# Side-chain substitutions in a minibinder against a DUF1801 protein

The target is a DUF1801 domain-containing protein from Rhodobacterales.

Target sequence: MAKTTQKTNATQPTNATQPTQADPRAFCNSVTHPGRREDALRLLDLFSKTTGYAPTMWAPSIIGFGRYHYTYASGREGDHLATGFSPRKANMVVYIMPGYTDFSHILARLGPHKLGKSCLYLGRLSKIDEAVLAELIRAGLEDLATRWAIHPQ

Starting binder sequence: MSLLERLELLSQLSERQREELLRRLAADMGPHARENLRSVFEVIDRVKRSGRPIGDYDEDDEIFGDSQPFFEVVPGAADIVMDIYFDIVNQ

Here is the predicted structure of the unmutated complex.
């Protein structure tokens, strides 16, 4: 097993979403709402299988899969999760990066959802087609890869 | 910096400063990021009309819409928006 290493860089940006050492499965098990907890554990497995990546917590409540290094013309750059989800109080949030691509052709087959500008809001997973969700996750990764290289971690 | 702190700072911008931030954000991150930030300003205005100070809300309040996801998952958004903000206010 790889040795756990605590990050000690005091100059990390305070505004950027950052990976943490927290255990994604322990976080999912800590979700108090039983339906949300069940769905979080199912998404943990679905994303792992679909992406082939191990889950990583990103602060404070995002479970991420994969990583990419973005760069902008201004010279601004950083690392970010390639895809993931977050069990929230009111809903399940799914992140398809970088958040701007139109996937309406897939979303039309998914089942009940609300599309935000940067994320996808779901209710119960029992109400959607999980195979279509996996298709969406794959499409998002394929699209992201046309912009920036994706790494397992 | 929390979402509420970020929104409070952004709420202090004049209309001219908002348009400058939107223009500079689009130049760096593209038009979709600008439209996201425009929506954040609409949220700020809605909160101001309610009369309740931004700092008194829970960060997960539905009134904030997509503001949290924008800053959390659009790559670089939180850092880039705030860098431009401070550059503008320190002019």

All structures and changes in binding described here are computed, and none has been measured.

## 1. F71M/E72Q

Both substitutions lie in binder helix 4. F71 only grazes target T17, while E72 makes a backbone hydrogen bond to T17, rests against target I62 and forms a salt bridge with target R88. The modelled interaction gets weaker, and the starting sequence remains the working design.

Q72 keeps just a trace of contact with T17, M71 has no lasting partner, and binder N36, S39 and D66 lose contacts with target K117 and S118. Removing the acid or the aromatic ring may have loosened the fit.

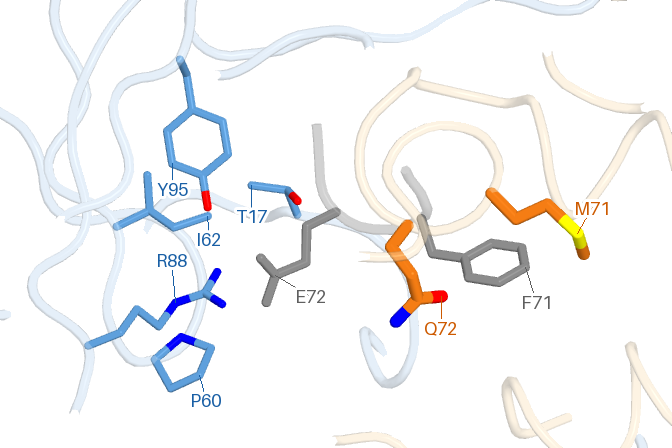
F71M/E72Q near target T17, I62, R88 and Y95, with old side chains in gray, new ones in orange and target residues in blue. Throughout, dashed lines are the polar contacts of just the one model drawn; some don't hold up in repeat predictions, and the text doesn't count them.

## 2. R6T

R6, in binder helix 1, hydrogen-bonds to target N15. With threonine in its place, computed binding is essentially unchanged, and the candidate is not adopted. The shorter side chain makes no persistent contact, which suggests that the bond to N15 is worth little.

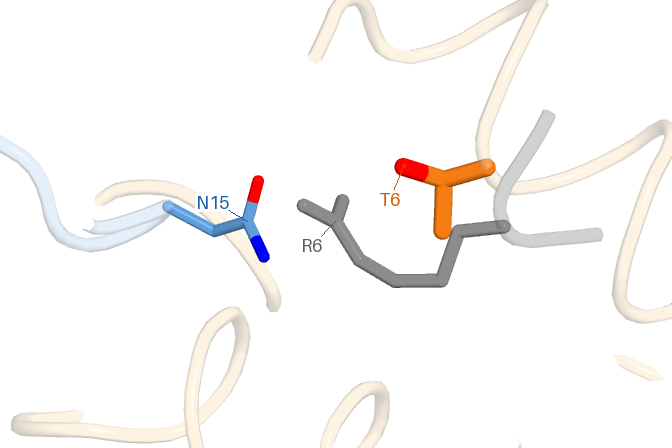
R6T beside target N15.

## 3. D66L/E72M

Two acids in binder helix 4 become hydrophobic. D66 lies against target G116 and hydrogen-bonds to Y121 and the K117 backbone, while E72 engages target T17, I62 and R88. The pair is strongly disfavored by the calculation and is discarded.

L66 cannot form the aspartate's side-chain hydrogen bonds and merely brushes its partners. M72 retains T17 and I62 but not the salt bridge. New bonds from binder S39 to target K117 and binder G65 to target Y121 apparently cannot compensate, though the cost of each substitution is unknown.

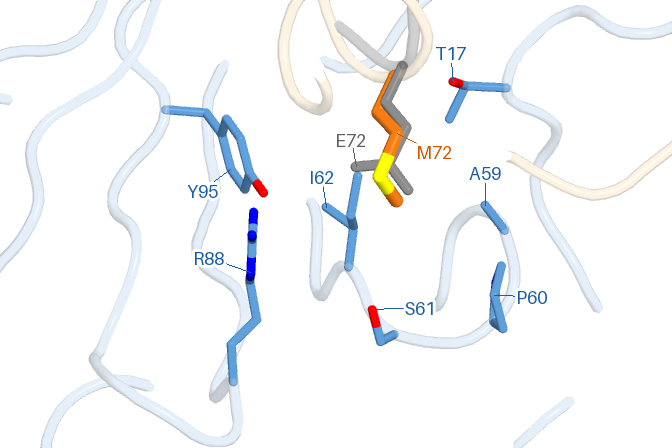
E72M among target T17, P60, I62, R88 and Y95.

## 4. E35A/F70N

E35, in binder helix 3, lightly touches target K117, and F70, in helix 4, does the same with target S118. By the model, this candidate is less likely to bind, so it is set aside.

A35 stays marginal and N70 gains a hydrogen bond to S118, but binder E72 loses its backbone bond to target T17. Giving up an acid near a lysine, or a ring that may support the binder's fold, could outweigh the new bond.

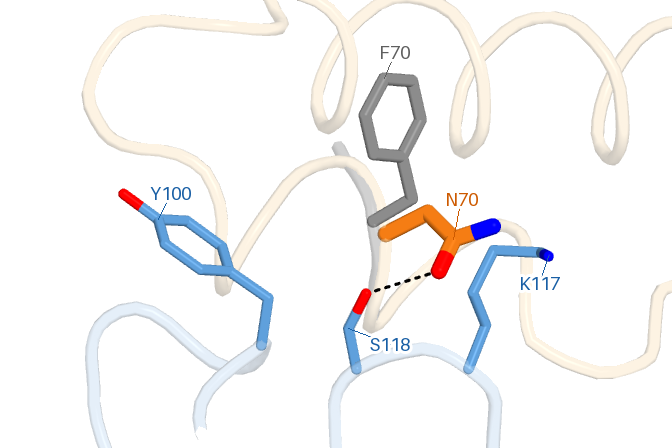
F70N near target Y100, K117 and S118.

## 5. P75Y

P75, in the binder loop after helix 4, nestles against target Y68, Y70 and H80, and its backbone hydrogen-bonds to target Y72. Tyrosine here is predicted to impair binding, and the proline stays.

Y75 keeps target Y68 and Y72 and reaches P98, L144, R147 and W148, but no longer lies against Y70 or H80. The compact, rigid proline probably fits this aromatic pocket in a way that wider reach cannot replace.

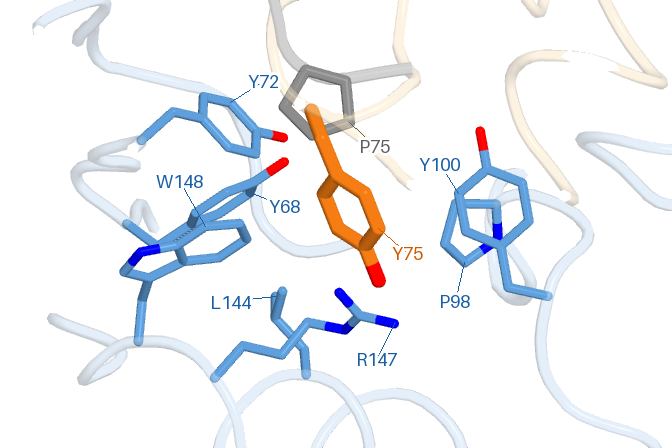
P75Y among target Y68, Y72, P98, L144, R147 and W148.

## 6. L25I

L25, in binder helix 2, has no regular contact with the target. On its replacement by isoleucine, computed binding goes up, and L25I enters the working design. I25 does not engage the target either, so the contacts leave the gain unexplained. A change in the binder's internal packing is one possibility.

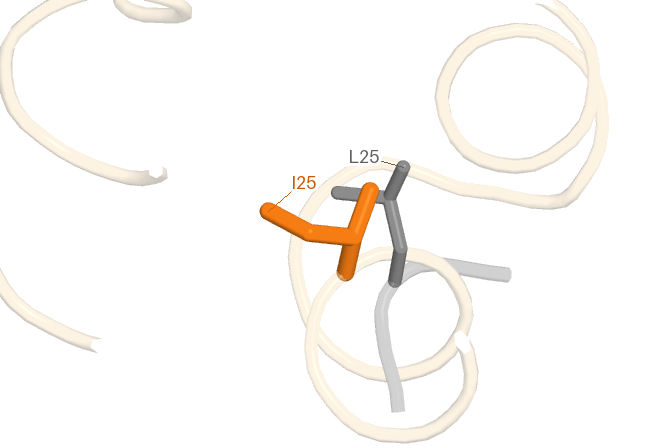
L25I, with no target residue close enough to be drawn.

## 7. E72D/V73A

Two neighbors in binder helix 4 are shortened. In the working design, E72 contacts target I62, pairs with R88 and makes backbone hydrogen bonds to T17 and H80, while V73 sits against target H80, Y95 and M97. The modelled interaction gets stronger, and both substitutions are carried forward with L25I.

D72 gives up T17 and the salt bridge, keeps I62 and H80, and now both touches and hydrogen-bonds to Y95. A73 lies against Y95, M97 and S118. Smaller side chains may seat the helix better on the target's strands, though neither can be credited alone. The position 72 salt bridge appears dispensable.

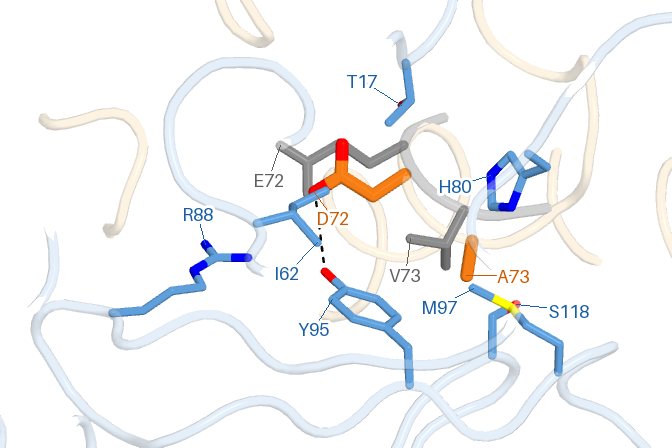
E72D/V73A against target I62, H80, R88, Y95, M97 and S118.

## 8. P69D/V74I

P69, in binder helix 4, rests on target C119, and V74, in the following loop, skims target Y72, H80 and S118. Computed binding goes down, leaving the working design as it was.

D69 keeps C119 and adds a salt bridge to target R88 and hydrogen bonds to Y95 and Y121, while I74 meets S118. However, binder D66 loses target G116 and binder A73 loses target M97, so the new interactions may come at the expense of the existing fit.

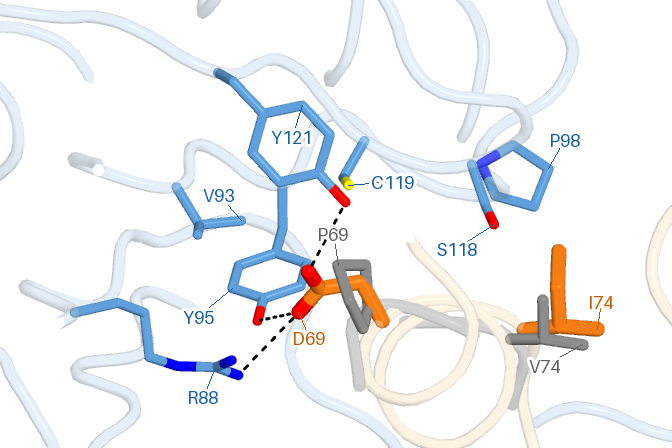
P69D/V74I near target R88, Y95, S118, C119 and Y121.

## 9. R24L/P69D

The proline on target C119 again becomes aspartate, now alongside a substitution at R24, a helix 2 residue that does not engage the target. The calculation disfavors this combination, and it is dropped.

L24 finds no partner. D69 makes the same polar contacts as before, while binder D66 loses target G116 and its hydrogen bond to Y121. P69D is never tested alone, but the repeated pattern suggests that it disturbs D66, or that its charge is costly to bury.

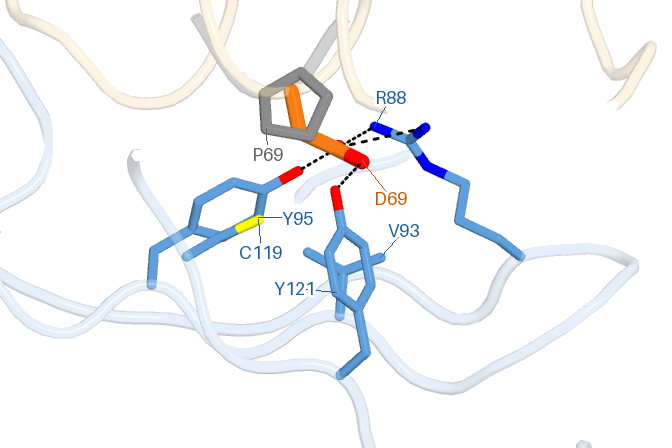
P69D among target R88, V93, Y95, C119 and Y121.

## 10. F71K

F71, in binder helix 4, has only glancing contact with target T17. Lysine at this position makes the modelled interaction much weaker and is not retained.

The binder shifts on the target, and K71 just reaches target R88 and Y95. Binder N36 and S39 no longer lie against target K117, nor D66 against G116. The phenylalanine may support the binder's shape, and a positive charge near R88 may add repulsion.

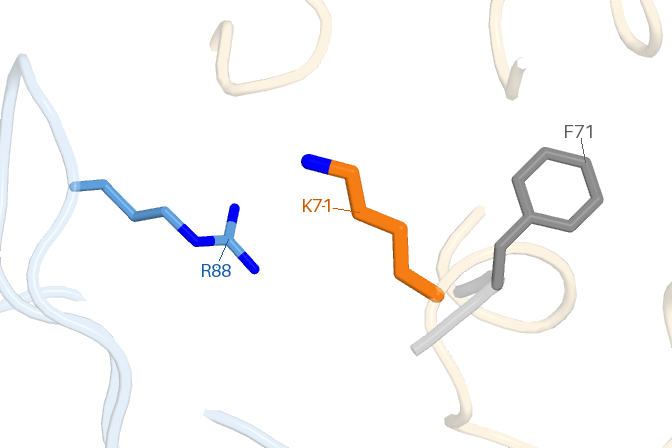
F71K beside target R88.

## 11. G76V

G76 follows P75 in the binder loop and makes faint contact with target Y70. With valine, the binder is far less likely to bind, by the model, and glycine is kept.

The candidate cannot be placed reliably on the target, so its contacts are unknown. Glycine needs little room and allows backbone angles that strain a branched residue, and either property could matter here.

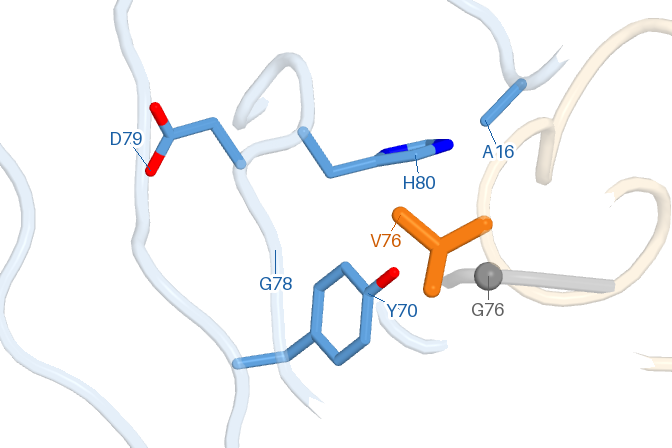
G76V laid onto the working design's pose, near target A16, Y70, G78, D79 and H80.

## 12. M29R/P75G

M29, in binder helix 2, leans on target Y72. P75 bonds to that residue through its backbone and, in the working design, touches target Y68, Y70, H80 and W148. Together the substitutions are predicted to impair binding severely, and neither is kept.

No dependable binding arrangement emerges. Glycine would empty the pocket and loosen the loop, while arginine would put charge at a hydrophobic contact, and either could be responsible.

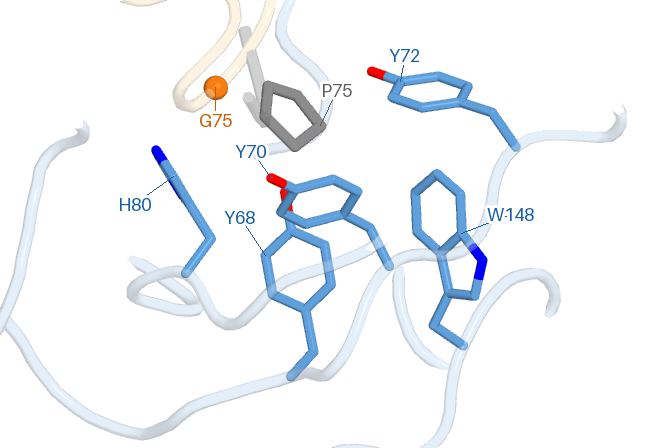
P75G laid onto the working design's pose, among target Y68, Y70, Y72, H80 and W148.

## 13. R6F/Q68R

Binder R6 now only brushes target N15, and Q68, in helix 4, lies along target R88. The calculation shows no clear preference, so the working design stands.

F6 makes no lasting contact. R68 stays against R88 despite their like charges, and binder E62 gains contact with target A90, while binder D72 and A73 lose some of their hold on target H80, Y95 and M97. Gains and losses may roughly cancel.

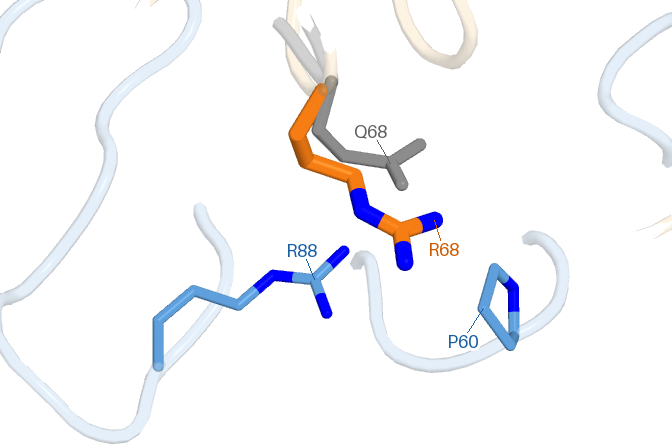
Q68R near target P60 and R88.

## 14. N36R/Q68Y

N36, in binder helix 3, touches target K117 and hydrogen-bonds to S118, while binder Q68 contacts target R88. Computed binding falls, and the candidate is passed over.

Y68 of the binder preserves the R88 contact. R36 still touches K117 and bonds to the backbones of target G99 and K117, but loses S118. That loss, or a positive charge beside a lysine, may be the cost, although the tyrosine could also contribute.

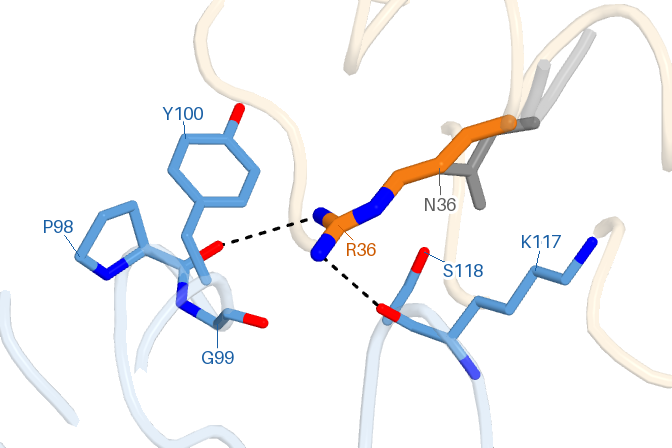
N36R near target G99, Y100, K117 and S118.

## 15. P75K

Lysine replaces the binder proline that sits among target Y68, Y70, Y72, H80 and W148. The substitution is heavily disfavored by the calculation and is not taken up. The model finds no convincing placement for the binder. A long, charged, flexible side chain is plausibly a poor match for a pocket that suits a small nonpolar ring.

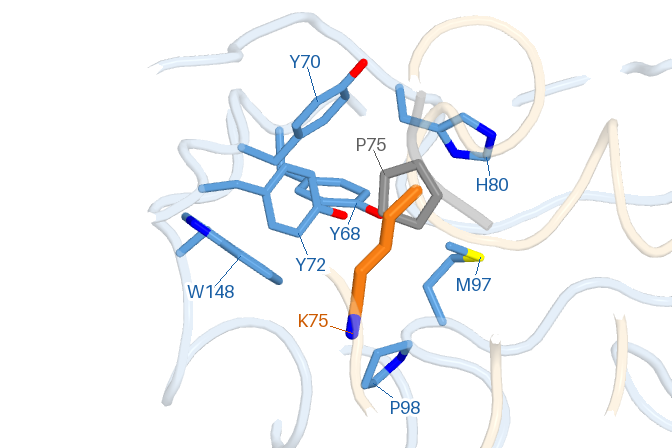
P75K laid onto the working design's pose, among target Y68, Y70, Y72, H80 and W148.

## 16. P31E/S67F

Neither P31, in binder helix 3, nor S67, in helix 4, touches the target consistently. The modelled interaction weakens when both are replaced, so the original residues remain.

E31 makes no stable contact, and F67 hydrogen-bonds to target Y121 through its backbone. Next door, binder D66 loses target G116 and its bond to the K117 backbone. The bulky ring may displace this stretch, or removing the proline may alter helix 3.

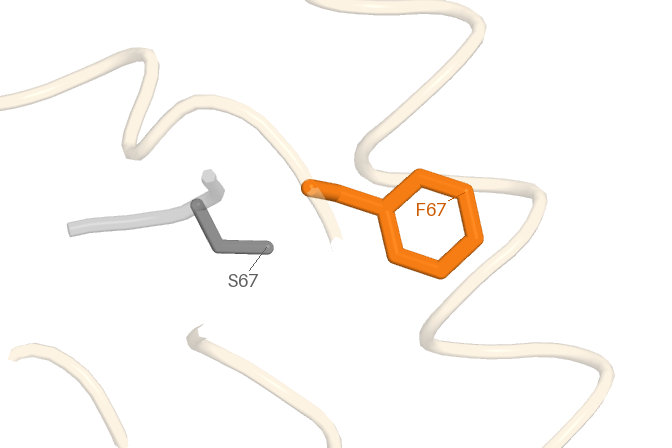
S67F with the old binder laid onto the new pose, and no target residue close enough to be drawn.

## 17. N36T

Binder N36, which touches target K117 and hydrogen-bonds to S118, is changed on its own. Threonine is predicted to impair binding and is not adopted. T36 keeps the K117 contact but loses the bond to S118, as R36 did. The length and amide group of asparagine seem well matched to that serine.

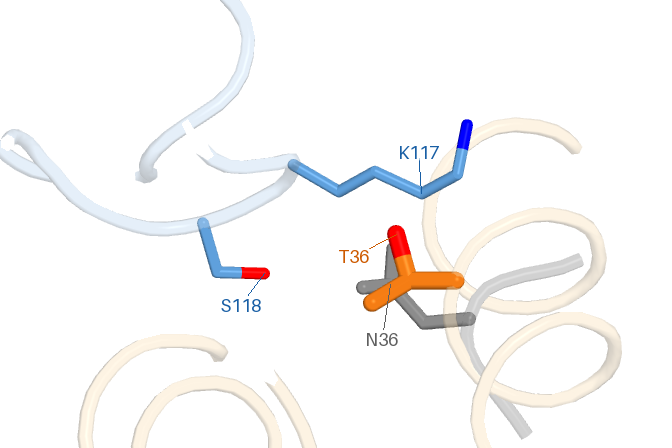
N36T beside target K117 and S118.

## The final design and what the target favors

The best design overall carries L25I/E72D/V73A. It is more likely to bind than the starting sequence, by the model, and its interface is predicted with confidence.

Final binder sequence: MSLLERLELLSQLSERQREELLRRIAADMGPHARENLRSVFEVIDRVKRSGRPIGDYDEDDEIFGDSQPFFDAVPGAADIVMDIYFDIVNQ

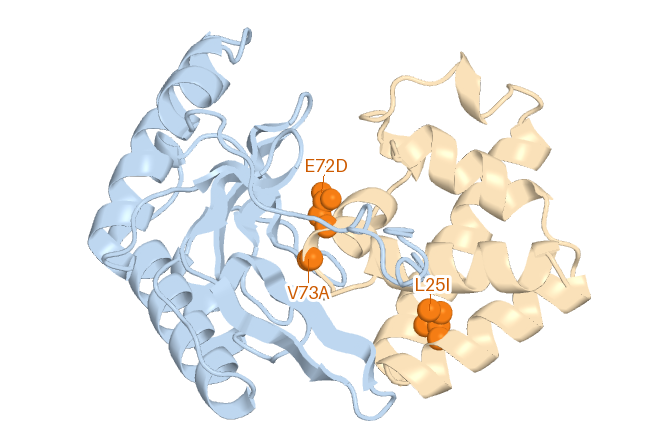
The final complex, with the target in pale blue, the binder in pale orange and the side chains that differ from the start as orange spheres.

The predictions favor a binder with proline at 75, in the pocket of target Y68, Y70, H80 and W148, followed by glycine at 76. Against target I62, Y95 and M97, they favor the short pair D72 and A73. Along target G116 to Y121, they favor N36 bonding to S118, D66 bonding to Y121 and the K117 backbone, and P69 on C119, although the evidence for D66 and P69 comes only from paired substitutions.

The modelled interface also places hydrophobic binder M29 and I80 on target Y72, and acidic binder D28 and D83 at target R76 and D58 at K89, none of them tested individually. Binder I25 and F71 are favored despite little or no direct contact, whereas position 6 appears tolerant.

The calculations argue against bulk or charge at 75, valine at 76, lysine at 71 and replacements that break the bond from position 36 to target S118. New polar contacts are not enough in themselves, since candidates that gain them while disturbing D66 or the P75 pocket are predicted to bind more weakly.